# Reshaping a nanobody against an isoprenylcysteine carboxylmethyltransferase family protein

The target was an isoprenylcysteine carboxylmethyltransferase family protein from Gammaproteobacteria, possibly just one domain of it. The site was largely helical, mixing leucines and a tryptophan with charged and amide side chains. All structures and binding outcomes here were predicted by computation, and none was measured.

Target sequence: MDTGTGPVYLAMFAVWCYWLGVAVMGLRARLQGTRNAGLLPGQVLEKLMWIAWVPVIAGWILFPWFTLSLDDVPWQLPPVVLEGIFWPGLRWLAAAAAWLCFAATIFCWRWMGTNWRVAVTPDAPGELITGGPFSRVRHPIYALSITMIWCTSVAAPSWPLLVAALMHTILMNLKARNEEQWMLQAHGQAYSDYQRGTNRFLPFRAIR

Starting nanobody, numbered sequentially along the chain: EVQLVESGGGLVQAGGSLRLSCVASGIDISLNLLAWYRQPPGNERDWVATILLFLTDYADSVKGRFTVSRDNAKNTLYLQMNSLEPEDTATYYCWDNDNVIWGQGTLVTVSS

Backbone model:
Amino acid sequence: MDTGTGPVYLAMFAVWCYWLGVAVMGLRARLQGTRNAGLLPGQVLEKLMWIAWVPVIAGWILFPWFTLSLDDVPWQLPPVVLEGIFWPGLRWLAAAAAWLCFAATIFCWRWMGTNWRVAVTPDAPGELITGGPFSRVRHPIYALSITMIWCTSVAAPSWPLLVAALMHTILMNLKARNEEQWMLQAHGQAYSDYQRGTNRFLPFRAIR
Amino acid sequence: EVQLVESGGGLVQAGGSLRLSCVASGIDISLNLLAWYRQPPGNERDWVATILLFLTDYADSVKGRFTVSRDNAKNTLYLQMNSLEPEDTATYYCWDNDNVIWGQGTLVTVSS
């Protein structure tokens, strides 16, 4: 077995399982009626982020497969970079880390449970979710997805996947900020107090 | 000290225009999500407009009449309010989402 392909297979399967999981969670939310008008329709910022984000996700899912399936592709990294920076041990570790990110994401999904619709219901806002993984960071799922795409990019290194990782990082930062604005509208001071006590993506105490 | 200071509020007749300014001190706001909110008398604070990088978004009630902008050289957020209506009467606040801080507010009164 080629040690260069092993990490790619492991990471690719993690990514495919992850996005299947996202689709399942999206369907579950729609069946529970947790969509809100401010999240989906009519938001220029949301539409622009989605237009940019879909190609990034498509690349994240597909380019590990293209790396395995195609020979002599123009988007390969130089051999010196591949041999120096992306050595096999690091790539295996990154692939394993991608699976840990997926497992942690499932834990976050379970922690959110039946609270999906509460965070986006302006007329009758429910409780703000601040416990468990949310006590450390405001956006643990986004943080895990950022970590996961970078792990994928290390496990299956290529120019398109590195670009996708950068773009995903930028877009998750923008989506997190937009979501925080809507949470502030829904929860007022309670949410702003939560913001002051947590960081967006990193589990370290905010220095203010 | 990080703070936001609004100015430019006042009394204006319906159909008139005002430009609000929010000057930030102690922080660079160029990459932050900044927003304007307003609190009508006796009511809760409502979102008005948001700017993040080059992207802007507006509440339906002000779309087409209000314009949010940012001058990074002056570290200032602006809200240009045109075609003002009496329903726009409120205390207007600027908000920096990244530093989690409000300005003190500036009162806008639109008379009939």

At the start, the binder's CDR2 touched target Leu45, Leu174, Arg177 and Gln181, while framework aromatics covered target Gln181, Trp182, Leu184 and Gln185. In CDR3, Asn97 hydrogen-bonded to target Glu180 and Gln195, and Asp98 formed salt bridges with target Arg177 and Arg200. Every replacement below was in the binder, and each mutant was built on and compared with the baseline, the best design up to that point.

## 1. Thr50 to Gln, Leu52 to Tyr

If these two CDR2 replacements were made, the prediction ran, binding would improve. Thr50 had packed against and hydrogen-bonded to target Gln181; the longer Gln bonded to target Asn178 instead. Tyr52 kept leucine's packing on target Leu174 and Arg177 and added a hydrogen bond to the arginine, suggesting that a ring with a polar tip suited this mixed surface. The framework also gained hydrogen bonds to target Gln181 and Gln185, so the credit could not be divided. This mutant became the baseline.

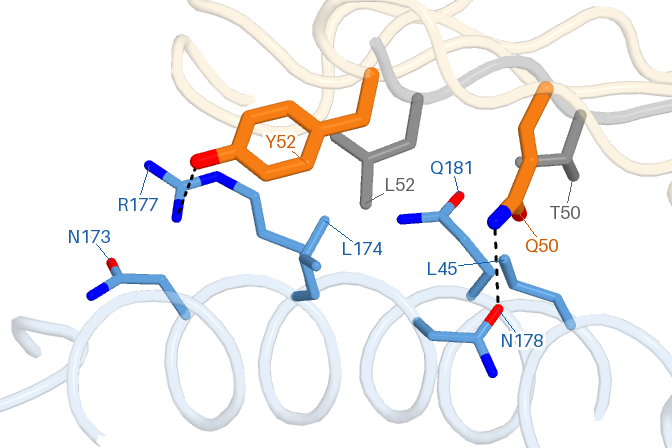
Leu52 to Tyr and Thr50 to Gln near target Leu174, Arg177, Asn178 and Gln181, with old side chains gray, new ones orange and target residues blue. Only one of the repeated predictions is pictured each time, with dashes for its possible hydrogen bonds; the text counts only contacts that most of the models share.

## 2. Gln50 to Met, Tyr52 to Glu

Here Gln50 to Met with Tyr52 to Glu sharply lowered predicted binding. No reliable pose emerged, so any explanation was inference. Methionine could not reproduce the amide's hydrogen bond to target Asn178, and glutamate, though plausible beside target Arg177, put a charge where a ring had covered target Leu174. The baseline stood.

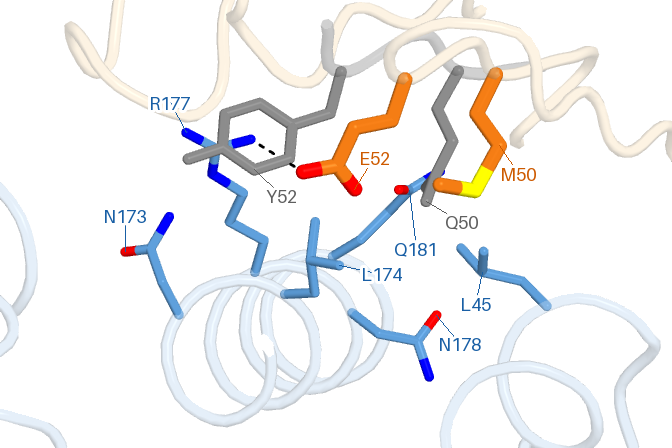
Tyr52 to Glu and Gln50 to Met near target Leu174, Arg177 and Asn178.

## 3. Leu31 to Phe, Leu33 to Pro, Leu55 to Phe

With these three replacements, the binder's modelled hold on the target was tighter. In CDR1, position 31 made no lasting contact before or after, and Pro33 packed on target Arg177 and Gln181 as leucine had. In CDR2, Leu55 had touched target Leu174, whereas Phe55 lay across target Val44, Leu45 and Leu48. A broad ring on that hydrophobic patch was a plausible source of the gain, although it was not tested alone and framework hydrogen bonds also rearranged. All three were carried forward.

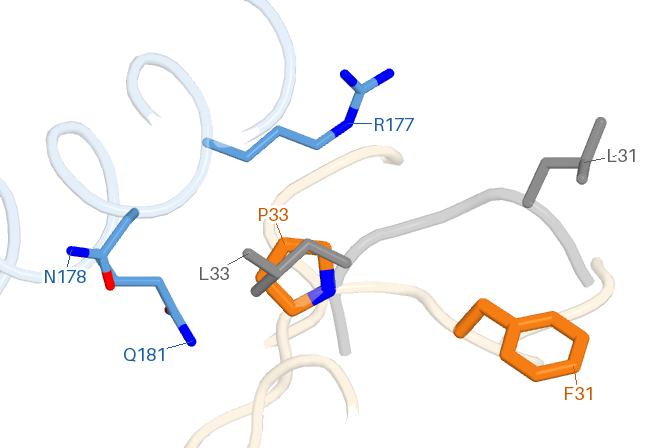
Leu33 to Pro and Leu31 to Phe near target Arg177, Asn178 and Gln181.

## 4. Tyr52 to Asp, Phe55 to Gly

Introducing this pair greatly decreased predicted affinity, and the binder could not be placed with confidence. In the baseline, Tyr52 packed on target Leu45, Leu174, Arg177 and Asn178 and hydrogen-bonded to the Leu174 backbone, while Phe55 covered the neighboring patch. Removing both rings probably stripped away much of CDR2's hydrophobic surface. Neither replacement was kept.

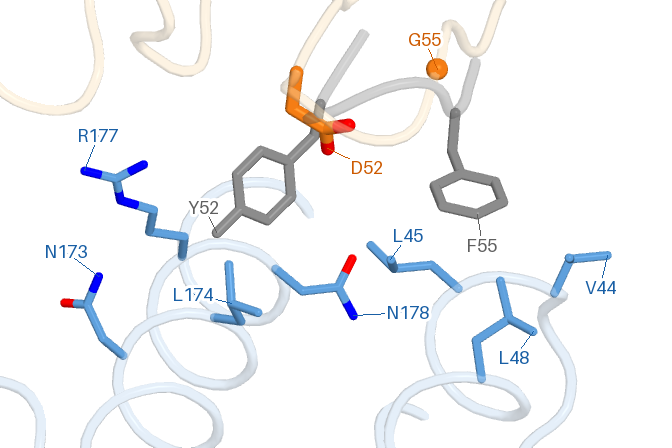
Tyr52 to Asp and Phe55 to Gly near target Val44, Leu45, Leu48, Leu174 and Arg177.

## 5. Ala35 to Gly, Phe55 to Tyr

If these replacements were introduced, binding was expected to weaken. Ala35 in CDR1 had only grazed target Gln181, and glycine made no consistent contact. Tyr55 kept target Leu45 but exchanged Val44 and Leu48 for Gln43, perhaps because its hydroxyl was ill suited to the nonpolar patch. Binder Tyr37 and Trp47 also lost contacts, so the ring could not be singled out. The baseline was retained.

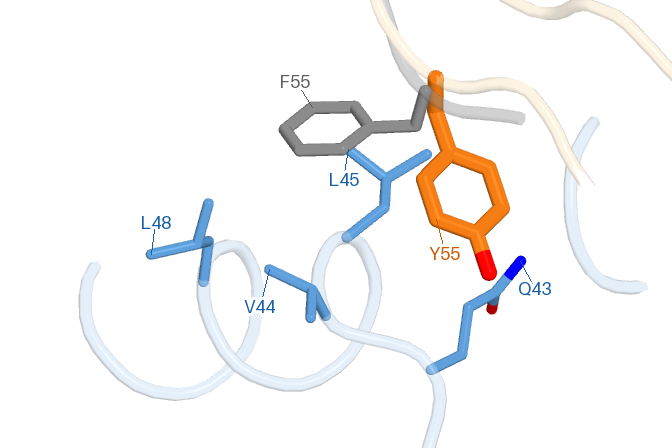
Phe55 to Tyr near target Gln43, Val44, Leu45 and Leu48.

## 6. Pro33 to Val, Asp57 to Ser

Here computed binding fell steeply, leaving no trustworthy pose. Asp57 in CDR2 had hydrogen-bonded to target Gln43 and packed on target Trp182, contacts the shorter serine might not reach. Valine would have lacked proline's backbone restraint beside target Arg177 and Gln181. Both were discarded.

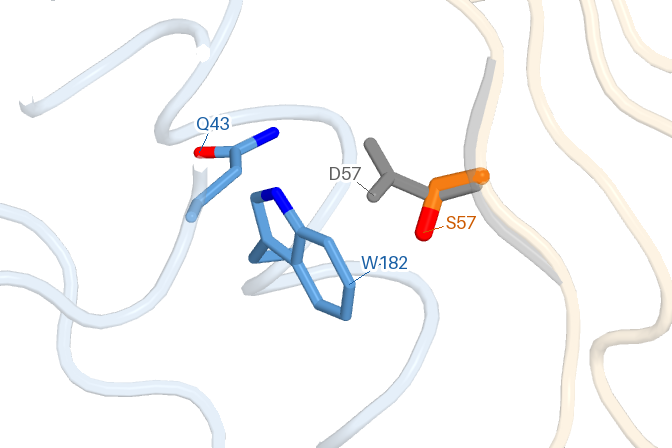
Asp57 to Ser, overlaid on the baseline pose, near target Gln43 and Trp182.

## 7. Pro33 to Arg, Ile51 to Thr

The effect of these replacements was a far looser predicted hold, without a dependable pose. Arg33 would have brought a long, positive side chain up against target Arg177, inviting crowding and repulsion. Ile51 in CDR2 only brushed target Gln181, so any cost from threonine may have been internal to the nanobody. The baseline was unchanged.

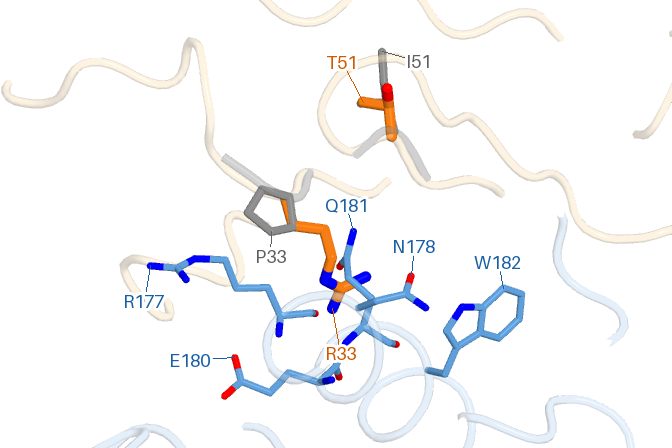
Pro33 to Arg and Ile51 to Thr, overlaid on the baseline pose, near target Arg177 and Gln181.

## 8. Asp28 to Thr, Leu34 to Arg

Introducing these CDR1 replacements increased predicted affinity. Neither new residue touched the target consistently, and position 34 lost a backbone hydrogen bond to target Gln181. Binder Tyr52 gained packing on that glutamine, but Tyr37 lost packing on target Gln185, and Asp98 came close to the like charge of target Glu180. The contacts did not explain the gain. This mutant became the baseline.

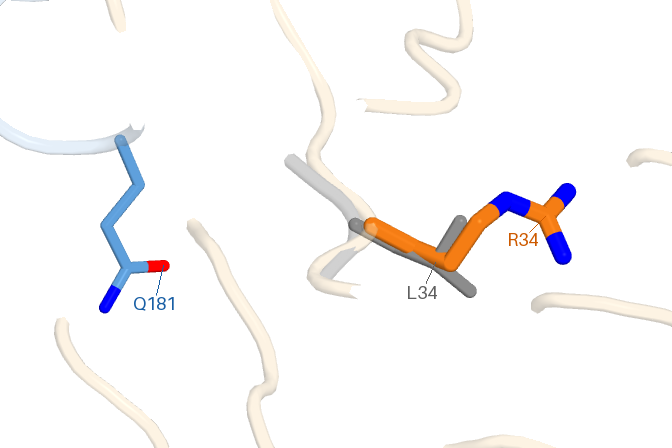
Leu34 to Arg near target Gln181.

## 9. Tyr52 to Leu, Asn97 to Glu, Val100 to Tyr

If all three were introduced, binding was predicted to weaken greatly, and no pose was convincing. Leucine, tolerated at 52 in the starting design, lacked the hydroxyl for bonding to the target Leu174 backbone. In CDR3, Glu97 would have set a negative charge against target Glu180, and Tyr100 was bulky for valine's place on target Gln195 and Arg196. None was kept.

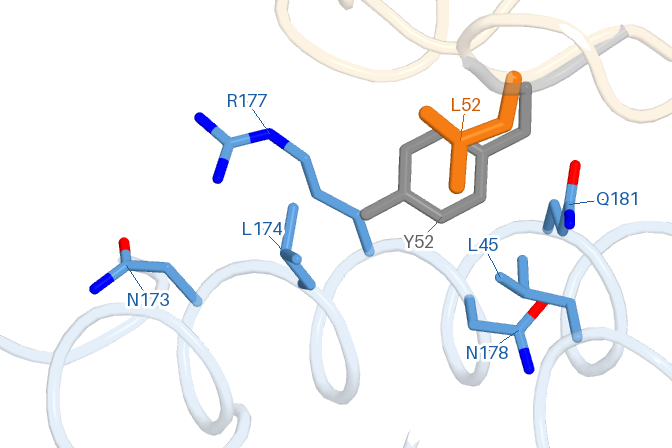
Tyr52 to Leu, overlaid on the baseline pose, near target Leu45, Leu174, Arg177 and Gln181.

## 10. Gln50 to His, Leu53 to Met

Here the two CDR2 replacements lowered modelled binding substantially. In this baseline Gln50 hydrogen-bonded to target Gln181 and packed on both it and Trp182; histidine kept the packing but lost the bond. Position 53 moved from target Leu45 to Leu174, and binder Tyr52 lost contact with target Gln181. The less flexible histidine may have been unable to orient its polar atoms, though methionine could have contributed. The baseline stayed.

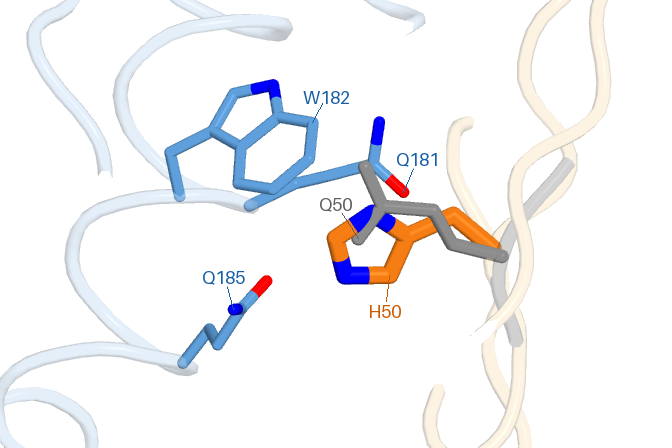
Gln50 to His near target Gln181, Trp182 and Gln185.

## 11. Phe55 to Leu, Asn97 to Asp

With this pair, the computed hold was much looser and the pose unresolved. Leucine offered less surface than phenylalanine to target Leu45 and Leu48. Aspartate matched asparagine's size but exchanged a hydrogen-bond donor for a negative charge, probably unwelcome beside target Glu180. Both were dropped.

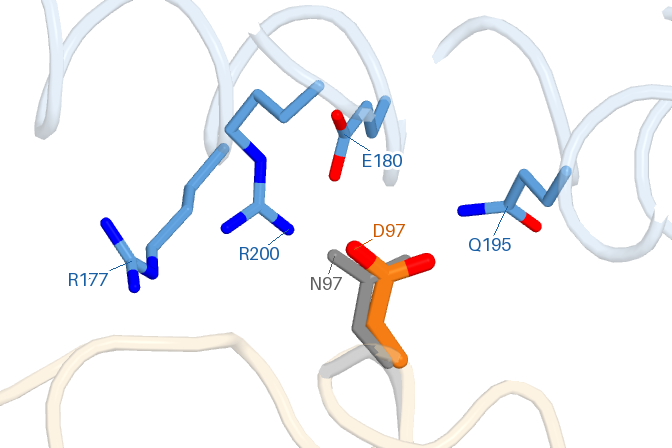
Asn97 to Asp, overlaid on the baseline pose, near target Arg177, Glu180, Gln195 and Arg200.

## 12. Pro33 to Tyr, Phe55 to Val, Asn97 to Gln

Introducing these three decreased predicted affinity by a wide margin. Tyr33 gained a hydrogen bond to target Gln181 but left Arg177, and Val55 scarcely reached target Leu45. Gln97 gave up the bonds to target Glu180 and Gln195 for one to the Arg177 backbone, suggesting that length mattered as well as neutrality. Binder Trp47 and Gln50 also lost their packing on target Trp182. The baseline remained.

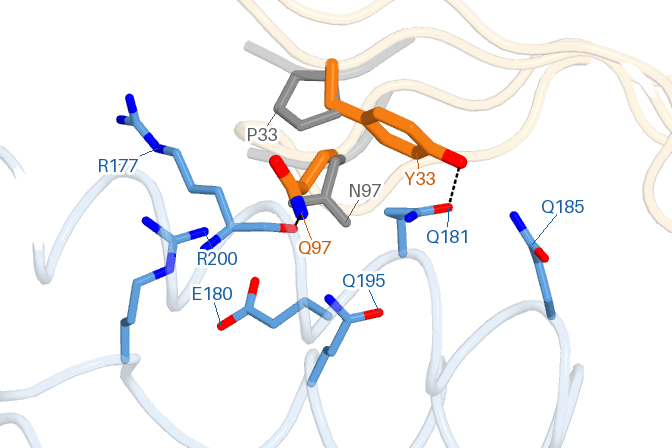
Asn97 to Gln and Pro33 to Tyr near target Arg177, Glu180, Gln181 and Gln195.

## 13. Gln50 to Leu, Asp57 to Phe, Trp95 to Thr

If these were made together, binding was expected to be far weaker, with no credible pose. Leu50 could not hydrogen-bond to target Gln181, and Phe57 might have crowded target Trp182. Threonine was probably too small to replace the CDR3 tryptophan on target Leu184 and Ser192. None was carried forward.

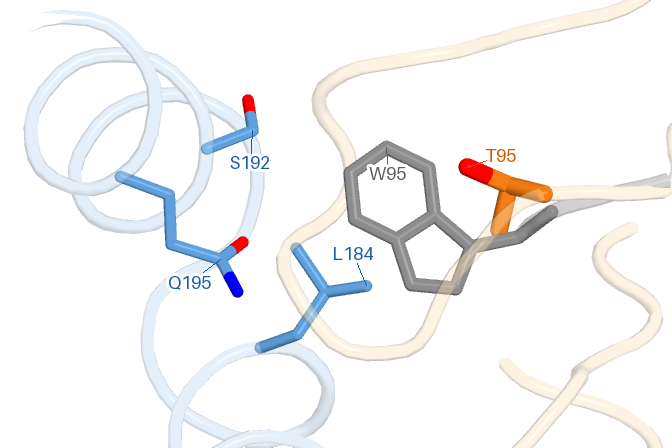
Trp95 to Thr, overlaid on the baseline pose, near target Leu184, Ser192 and Gln195.

## 14. Pro33 to Asn, Gln50 to Thr, Phe55 to Leu

Here predicted binding dropped heavily. Asn33 only skimmed target Arg177 and Asn178, where proline had packed on Arg177 and Gln181. Thr50 preserved the hydrogen bond to target Gln181 but lost Trp182, and Leu55 kept target Leu45 but lost Leu48. With binder Tyr37, Trp47 and Tyr52 also shedding contacts, the interface seemed to have thinned throughout. The baseline held.

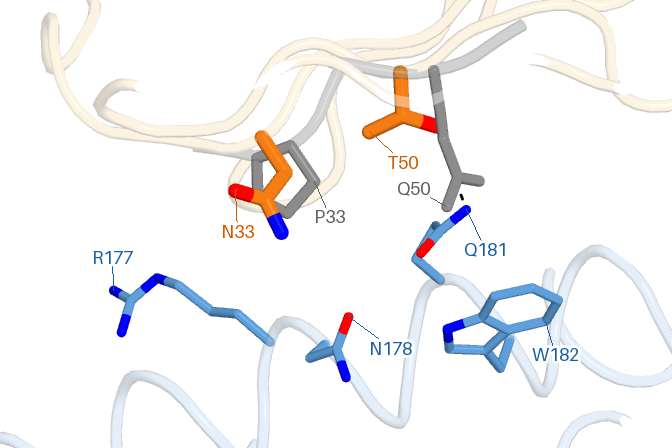
Pro33 to Asn and Gln50 to Thr near target Arg177, Asn178, Gln181 and Trp182.

## 15. Pro33 to Ser, Trp95 to Phe

These replacements left the modelled hold far looser and the binder without a settled pose. Serine offered little packing for target Arg177 and Gln181, and phenylalanine may have been too small to span target Leu184 and Ser192. Neither was kept.

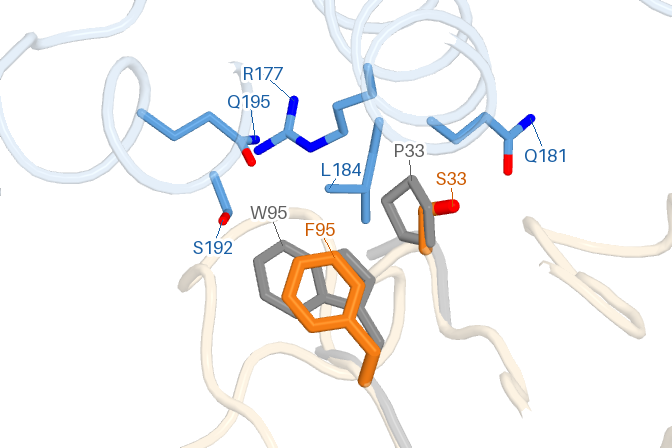
Pro33 to Ser and Trp95 to Phe, overlaid on the baseline pose, near target Arg177, Gln181, Leu184 and Ser192.

## The final design

Mutant 8 was the best overall, with a confidently modelled interface and far better predicted binding than the start. It carried Thr28, Phe31, Pro33, Arg34, Gln50, Tyr52 and Phe55, with Phe31 now packing on target Arg177.

Final sequence: EVQLVESGGGLVQAGGSLRLSCVASGITISFNPRAWYRQPPGNERDWVAQIYLFFTDYADSVKGRFTVSRDNAKNTLYLQMNSLEPEDTATYYCWDNDNVIWGQGTLVTVSS

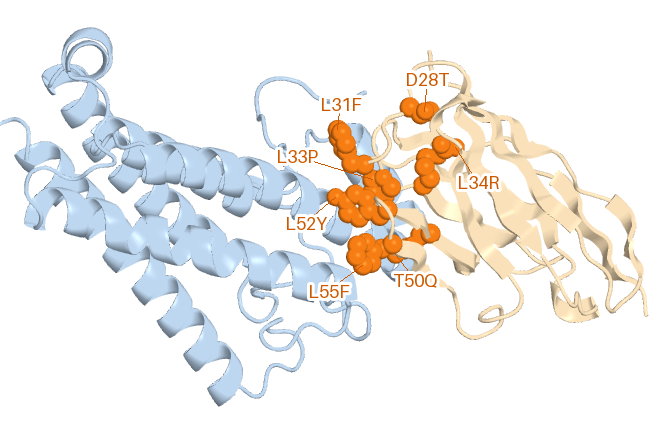
The final complex, with the target pale blue, the binder pale orange and side chains that differ from the start as orange spheres.

## What the target wanted

Because replacements always came in groups, preferences at single positions remained inferences. In the binder's CDR2, the predictions favored Phe55 on target Leu45 and Leu48, Tyr52 packing around target Leu174 and Arg177 while offering a hydrogen bond, and a long, neutral amide at 50 against target Gln181 and Trp182. In CDR1, they favored compact Pro33 against target Arg177 and Gln181.

The best models also kept binder Tyr37, Trp47, Trp95 and Trp102 over the target surface formed by Trp182, Leu184 and Gln185. Short, neutral Asn97 bridged target Glu180 and Gln195, while acidic Asp98 paired with target Arg177 and Arg200.

The predictions argued against acids at binder positions 52 and 97, smaller side chains at 55 and 95, losing hydrogen bonding at 50, and giving up Pro33 for any of the residues tried after it.